How does a small helical protein grip a surface made mostly of loops? This site, on a replication initiation protein from Gammaproteobacteria, mixes proline and aromatic rings with exposed backbone, so a binder must cover greasy patches without stranding polar groups. All structures and outcomes here come from computation, and none has been checked by experiment.

Target: MSNNAVQLALFEQRLPKKPYHTDEFATGLAIARAQNALKSRYIQANGPTHKYWLIFDVDSPDAALGWYDLGAPAPNIVATNRENGHAHLIYGLEVSIRTAPNGRSVPLRYAAAVENALREMLGADIGYAGLICKNPLHPHWQVSTWEQNLYDLD

Starting 71-residue binder: MSLREEIEGLVLTPSEWREFLTFAKHYVYQLIDELEDEGITPEDVSEIISRYFPEFLEIVLERRRERRERQ

Predicted starting complex, target first:
Amino acid sequence: MSNNAVQLALFEQRLPKKPYHTDEFATGLAIARAQNALKSRYIQANGPTHKYWLIFDVDSPDAALGWYDLGAPAPNIVATNRENGHAHLIYGLEVSIRTAPNGRSVPLRYAAAVENALREMLGADIGYAGLICKNPLHPHWQVSTWEQNLYDLD
Amino acid sequence: MSLREEIEGLVLTPSEWREFLTFAKHYVYQLIDELEDEGITPEDVSEIISRYFPEFLEIVLERRRERRERQ
């Protein structure tokens, strides 16, 4: 198993200071410093002012590799449920998208269009909002890394 | 599913409202923290809550569903 420290290290480095996290949604969401939050199966990847990661929920038994057959860009990180093959495909941005309320609307609309196009290409769940994802640093998931370089929307 | 069940599903209990507001409040604190006190207006808070209102609501409703199943 290769060491994919670059993509995973960046994911950890970019976490909010006190991310939402949980092992199971039935027990609710917890809030703790990132070091403790990383012990949970699910975690918040992006904060309210910047989007560093585009995350897609693919609910198909071949989600971990299906992006290749679809001709989609390689994800930086894939976190896969070993039981059913459903996965979160995680794409890192070199330059984050400013999502703060006082940000400019034109860059936001462009980024949203790119995200929607990729979501459609991947066949990903349109209802997945992306605040909380499978924690790729948690051993519960089968984690793979592919593209080492972060993506530039421009 | 009956119309009554659909309407009841739209109404949150006081406990569920408290849960929702706890999630929303924390997100506002994250906003304040990340902006480093650049000046946050009530409109800024309203916009950020509106952006993620559906996700916080879905989490609360998911918890409701799982509580009902855990009898």

Each step mutates the template, the best binder so far.

## Step 1: Two glutamates

Binder Glu55 touches the target's Ala129 and Leu131, hydrogen-bonding to the latter's backbone, while Glu58 grazes target Gly127. What is the predicted effect of Glu55Ala with Glu58Gln on binding?

Positive. Ala55 still meets Leu131, and Gln58 lies against target Tyr128 and bonds to the backbone of Gly127 and Ala129. An amide, which can donate hydrogen bonds, probably suits this loop. The variant becomes the template.

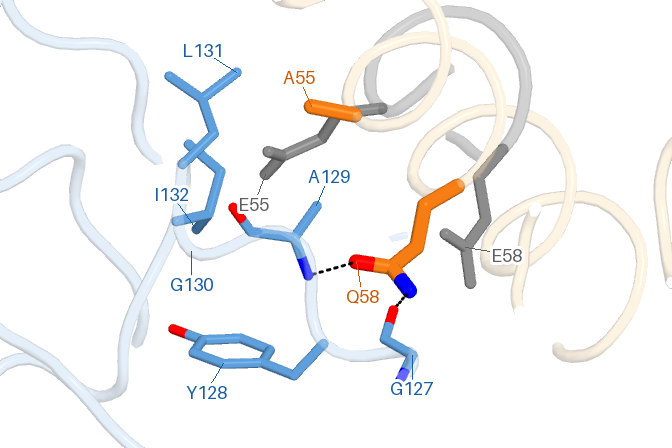
Glu55Ala and Glu58Gln beside target Gly127 to Ile132, with old side chains gray, new ones orange and target residues blue. Each close-up shows one of several predicted models, with close polar atoms joined by dashes; only those that persist from model to model count as bonds in the text.

## Step 2: Positions 35 and 62

Binder Leu35, in a loop, touches target Thr49, and Glu62 touches target Phe25. Are Leu35Glu and Glu62Asn tolerated?

Yes, with predicted affinity about unchanged. Glu35 forms a salt bridge with target Arg98, but binder Glu38 loses its own, so the gain may cancel. Asn62 finds no steady partner. The template stays.

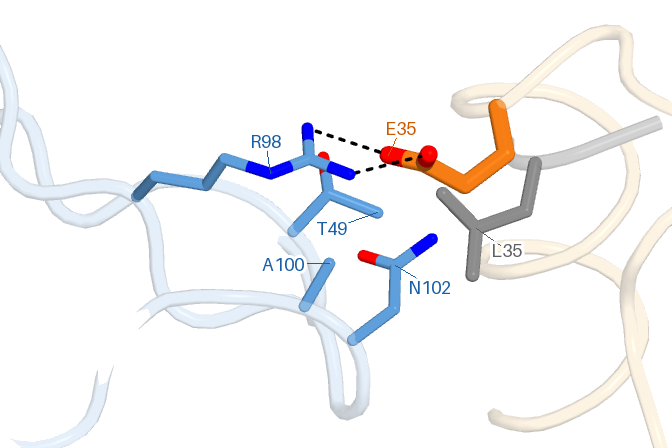
Leu35Glu near target Thr49 and Arg98.

## Step 3: Helices 2 and 3

Binder Tyr27 touches target Tyr20, Pro48 and Leu131; Gln30 bonds to target Lys18 and Gln44; Ile48 meets target Pro48 and Pro101; and Ile59 meets target Leu29 and Ile132. Is it fair to claim that Tyr27Leu, Gln30Met, Ile48Phe and Ile59Val make a better binder?

Yes, the model agrees. Met30 spans Tyr20, Gln44 and Pro48, Phe48 covers both prolines, Leu27 touches Tyr20, and Val59 meets target Phe25 and Leu29. Nonpolar packing may outweigh the lost hydrogen bonds, though no mutation can be singled out. All are carried forward.

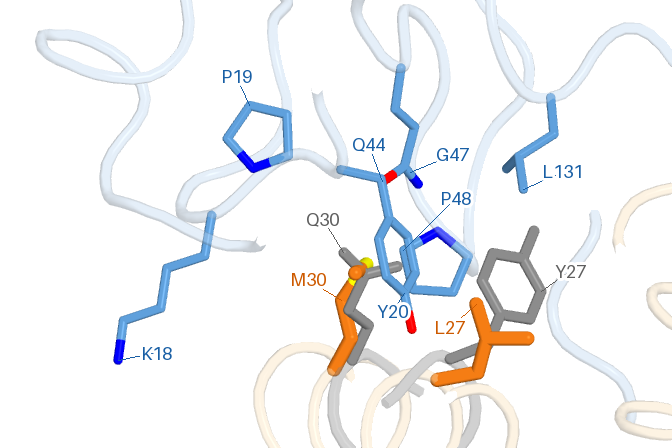
Gln30Met and Tyr27Leu near target Tyr20, Gln44 and Pro48.

## Step 4: A loop and helix 3

Binder Ile40 touches target Asn102, Glu47 grazes target Pro101, Tyr52 meets target Leu131, and Arg67 bonds to target Ala26's backbone. Is binding preserved with Ile40Met, Glu47Ile, Tyr52Leu and Arg67Lys?

No, it is predicted to weaken. Met40 shifts to Pro101, Ile47 and Leu52 lack steady contacts, and Lys67 only brushes Ala26. Losing the ring and the backbone bond may both matter.

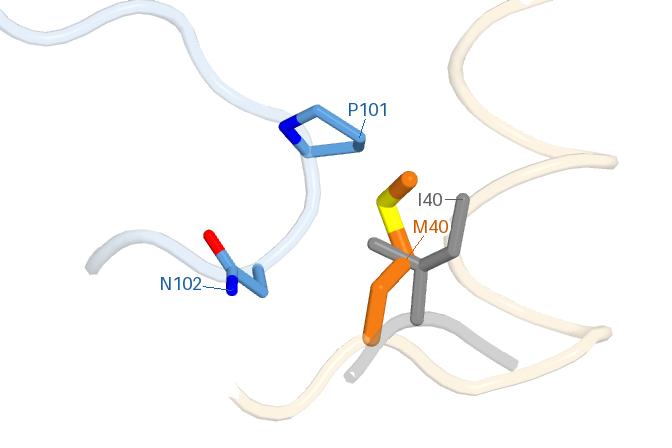
Ile40Met beside target Pro101 and Asn102.

## Step 5: Around the prolines

Binder His26 touches target Ile31, Leu31 meets target Pro48 and Pro101, Glu34 bonds to target Thr49, and Arg51 to target Thr99's backbone. How do His26Val, Leu31Phe, Glu34Met and Arg51Thr affect binding?

The prediction is strongly negative, with no reliable placement of the binder. Lost polar anchors or crowding are possible causes.

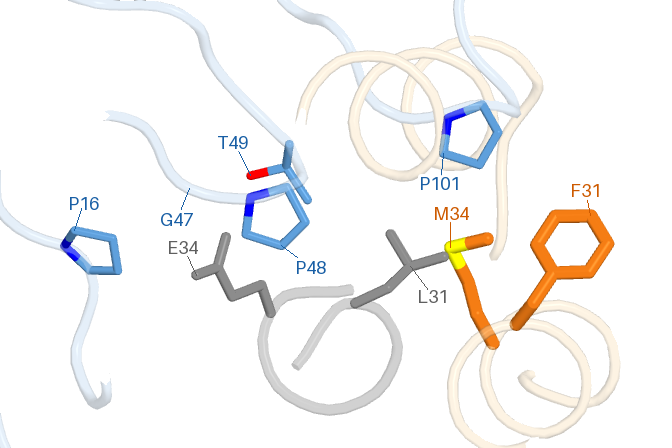
Glu34Met and Leu31Phe, overlaid on the template's pose, near target Pro48, Thr49 and Pro101.

## Step 6: Exchanging ring and chain

Binder Phe23 touches target Tyr20, Leu29 and Leu131, and Leu31 sits against both prolines. Can the binder take Phe23Leu and Leu31Tyr without losing affinity?

No, modelled affinity falls. Leu23 no longer reaches Leu131. Tyr31 adds target Thr49, but binder Glu38 and Ile40 lose target Asn102, perhaps displaced by the ring.

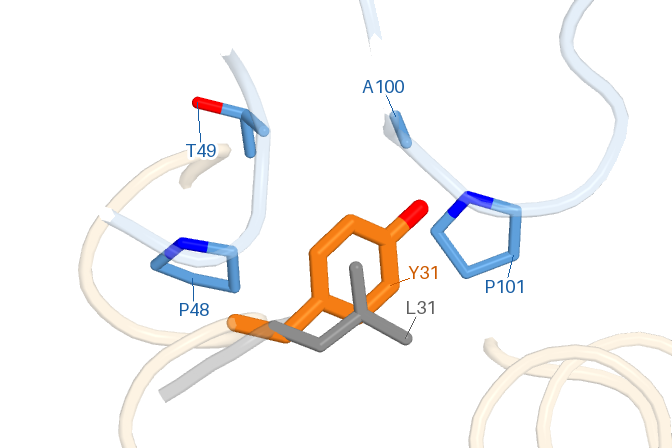
Leu31Tyr near target Pro48, Thr49 and Pro101.

## Step 7: From helix 1 to the loop

Binder Leu3 touches target Gly127, Thr22 grazes target Tyr20, Phe23 lies against that same tyrosine, and Leu35 meets target Thr49. Would Leu3Ala, Thr22Ser, Phe23Gly and Leu35Phe improve on the template?

No, they are predicted to be far worse, and the binding position is uncertain. Glycine removes a ring and tends to loosen helices, making it a plausible culprit.

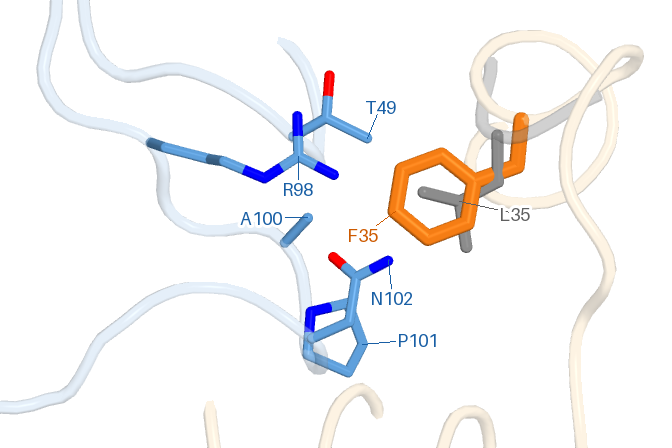
Leu35Phe near target Thr49, Arg98 and Pro101.

## Step 8: Two acids

Binder Glu34 touches target Pro48 and bonds to Thr49, while Asp44 meets target Pro101 and Asn102. Does binding survive Glu34Val and Asp44Leu?

Predicted binding drops sharply, and no dependable complex emerges. Neither replacement side chain can hydrogen-bond, which may matter beside these loops.

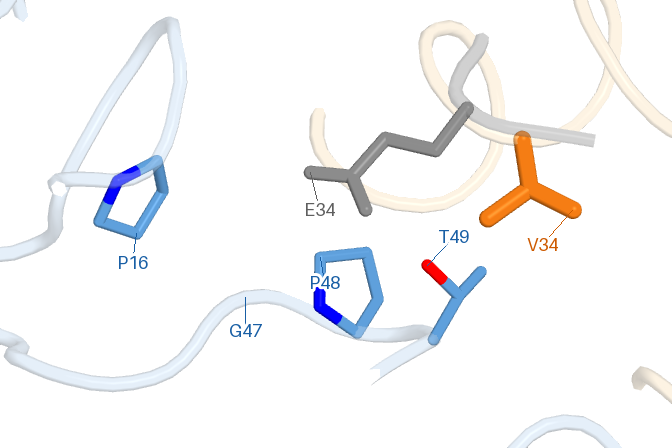
Glu34Val near target Pro48 and Thr49.

## Step 9: Positions 2 and 63

Binder Ser2 has no steady target contact, and Arg63 touches target Phe25 and Ala26. What effect do Ser2Thr and Arg63Met have?

A positive one, in the model. Thr2 stays clear, while Met63 meets Phe25 and target Gly28, plausibly offering the ring a greasy partner without a charge. Elsewhere, binder Asp33 gains a backbone bond to target Lys17. This is the new template.

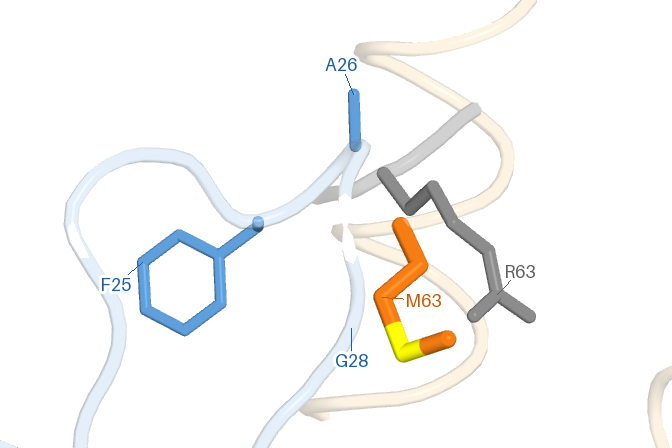
Arg63Met beside target Phe25, Ala26 and Gly28.

## Step 10: Positions 27 and 35

Binder Leu27 bonds through its backbone to target Tyr20, and Leu35 touches target Thr49. Are Leu27Tyr and Leu35Met tolerated?

No, predicted affinity is lost. Tyr27 regains target Pro48 and Leu131, and Met35 adds target Ala100, yet binder Met30 loses target Tyr20 and Ile31. The restored ring may compete with the methionine for room.

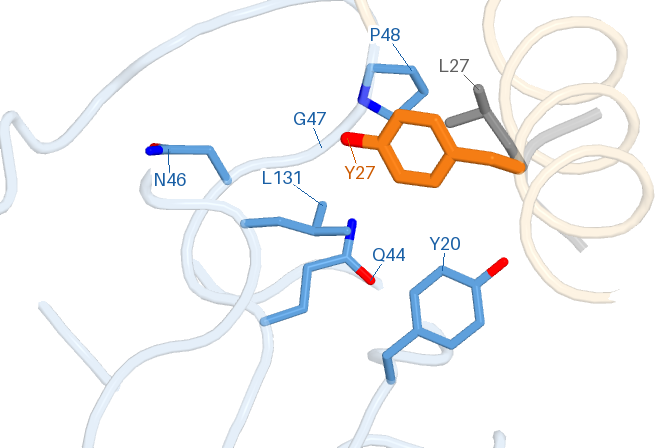
Leu27Tyr among target Tyr20, Pro48 and Leu131.

## Step 11: Across the face

Binder Glu34 now touches target Pro16, Lys17 and Pro48, bonding to Lys17's backbone. Binder Tyr52 and Phe56 meet target Leu131, and Met63 meets target Phe25. Do Glu34Val, Tyr52Ala, Phe56Asp and Met63Ile make a better binder?

No, the prediction is far worse, with no trustworthy docked structure. Removing rings and putting charge beside Leu131 is probably costly, as losing Glu34 may be.

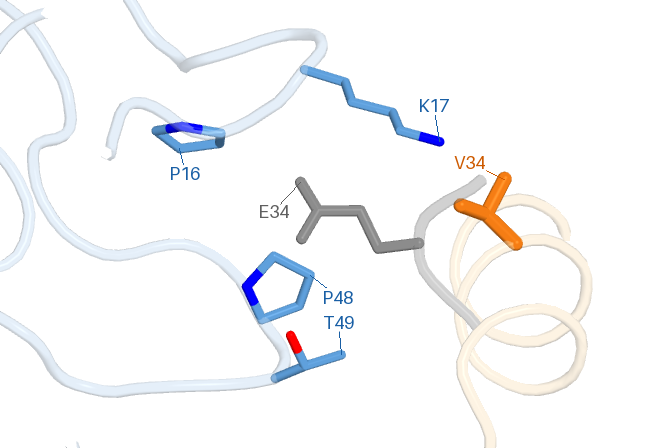
Glu34Val, overlaid on the template's pose, near target Pro16, Lys17 and Pro48.

## Step 12: Shorter polar side chains

Binder Glu62 touches target Phe25, and Arg67 bonds to target Ala26's backbone. Is binding preserved with Glu62Asp and Arg67Gln?

No, it is predicted to fall steeply. Both keep their contacts, so local changes don't explain the loss. Farther away, binder Asp33 lets go of target Lys17 and Lys18.

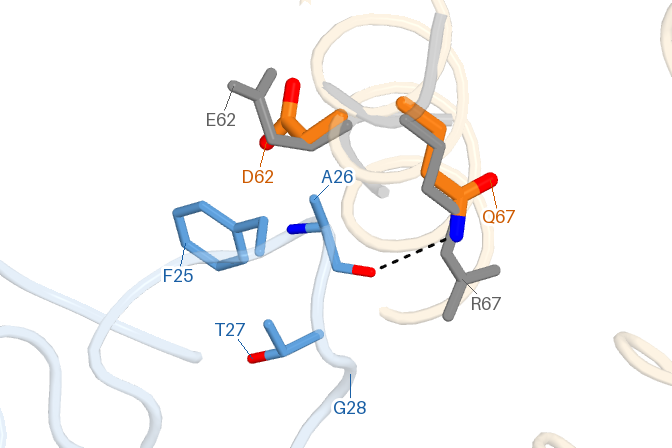
Arg67Gln and Glu62Asp beside target Phe25 and Ala26.

## Step 13: Conservative swaps

Binder Leu31 meets target Pro48 and Pro101, and Arg70 touches target Ala26. What do Leu31Ile and Arg70Lys do to binding?

The computed effect is negative. Lys70 gains a salt bridge with target Glu24, but binder Glu66 also comes near that acid, and Ile31 loses Pro101. Leucine's shape may fit the prolines better.

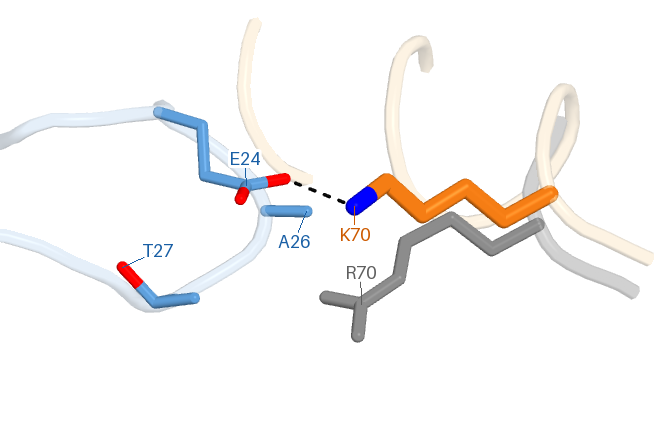
Arg70Lys near target Glu24 and Ala26.

## Step 14: Positions 48 and 67

Binder Phe48 covers target Pro48, Ala100 and Pro101, and Arg67 bonds to target Ala26. Can Phe48Ile and Arg67Lys be made without cost?

No, predicted affinity drops greatly. Ile48 holds only Pro101, and Lys67 touches Ala26 without the bond. Reduced proline coverage and the missing bond may both contribute.

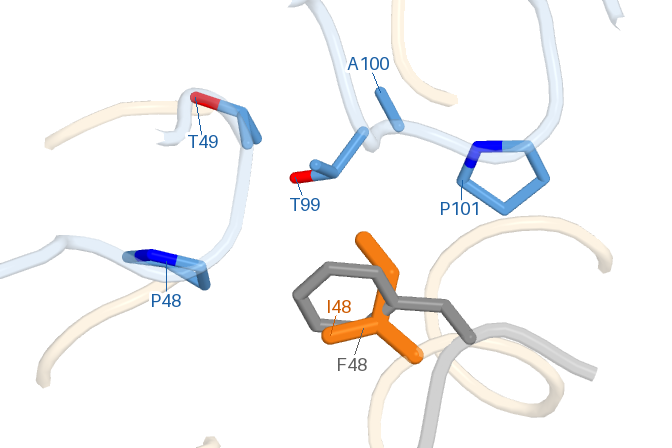
Phe48Ile near target Pro48, Ala100 and Pro101.

## Step 15: Trimming helix 2

Binder Leu31 touches both prolines, and Glu34 bonds to target Lys17's backbone. Does a variant with Leu31Val and Glu34Ser beat the template?

No, it is expected to bind far worse. Val31 keeps its partners, but Ser34 merely brushes target Pro48 and Thr49, apparently too short to reach Lys17.

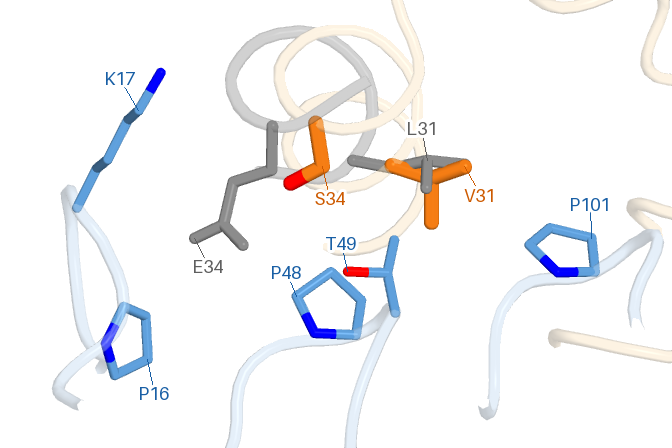
Glu34Ser and Leu31Val near target Lys17, Pro48 and Pro101.

## Step 16: Two charged residues

Binder Glu34 and Arg67 bond to the target backbone at Lys17 and Ala26, respectively. Is binding retained with Glu34Phe and Arg67Val?

No, it is greatly reduced in the model, which cannot place the binder with confidence. Neither new side chain can make those bonds, a likely contributor.

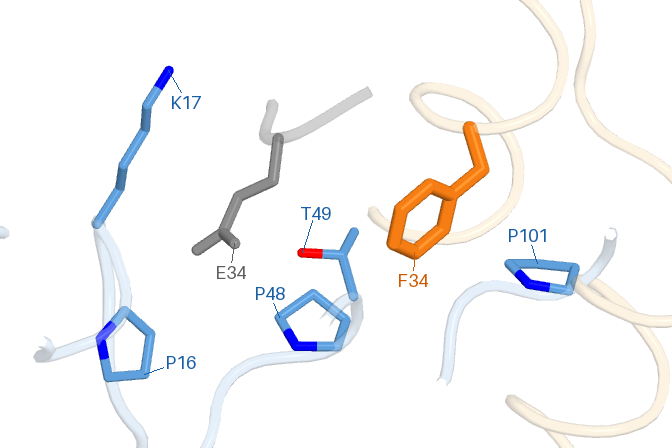
Glu34Phe, overlaid on the template's pose, near target Pro16, Lys17 and Pro48.

## What does this target want?

The best design combines steps 1, 3 and 9. It is predicted to bind far better than the start, with a confidently modelled interface.

Final binder: MTLREEIEGLVLTPSEWREFLTFAKHLVYMLIDELEDEGITPEDVSEFISRYFPAFLQVVLEMRRERRERQ

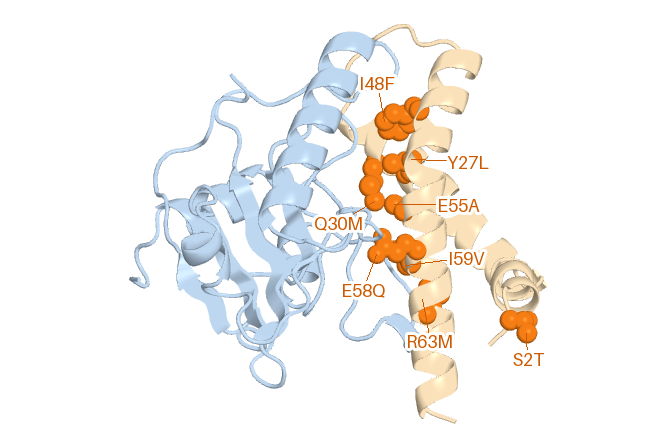
The final complex, with the target pale blue, the binder pale orange and side chains changed from the start as orange spheres.

The predictions favor a nonpolar center. Binder Met30, Leu31 and Phe48 cover the target's Pro48 and Pro101 patch; binder Phe23, Tyr52 and Phe56 offer rings to target Tyr20, Leu29 and Leu131; and binder Val59 and Met63 meet target Phe25. Around these, they favor polar side chains that reach the target backbone: Glu34 to Lys17, Gln58 to Ala129 and Arg67 to Ala26.

They disfavor shrinking those rings or restoring tyrosine at binder position 27. Every variant replacing binder Leu31, Glu34 or Arg67 also fares worse, though each carries other mutations, so these preferences remain inferences.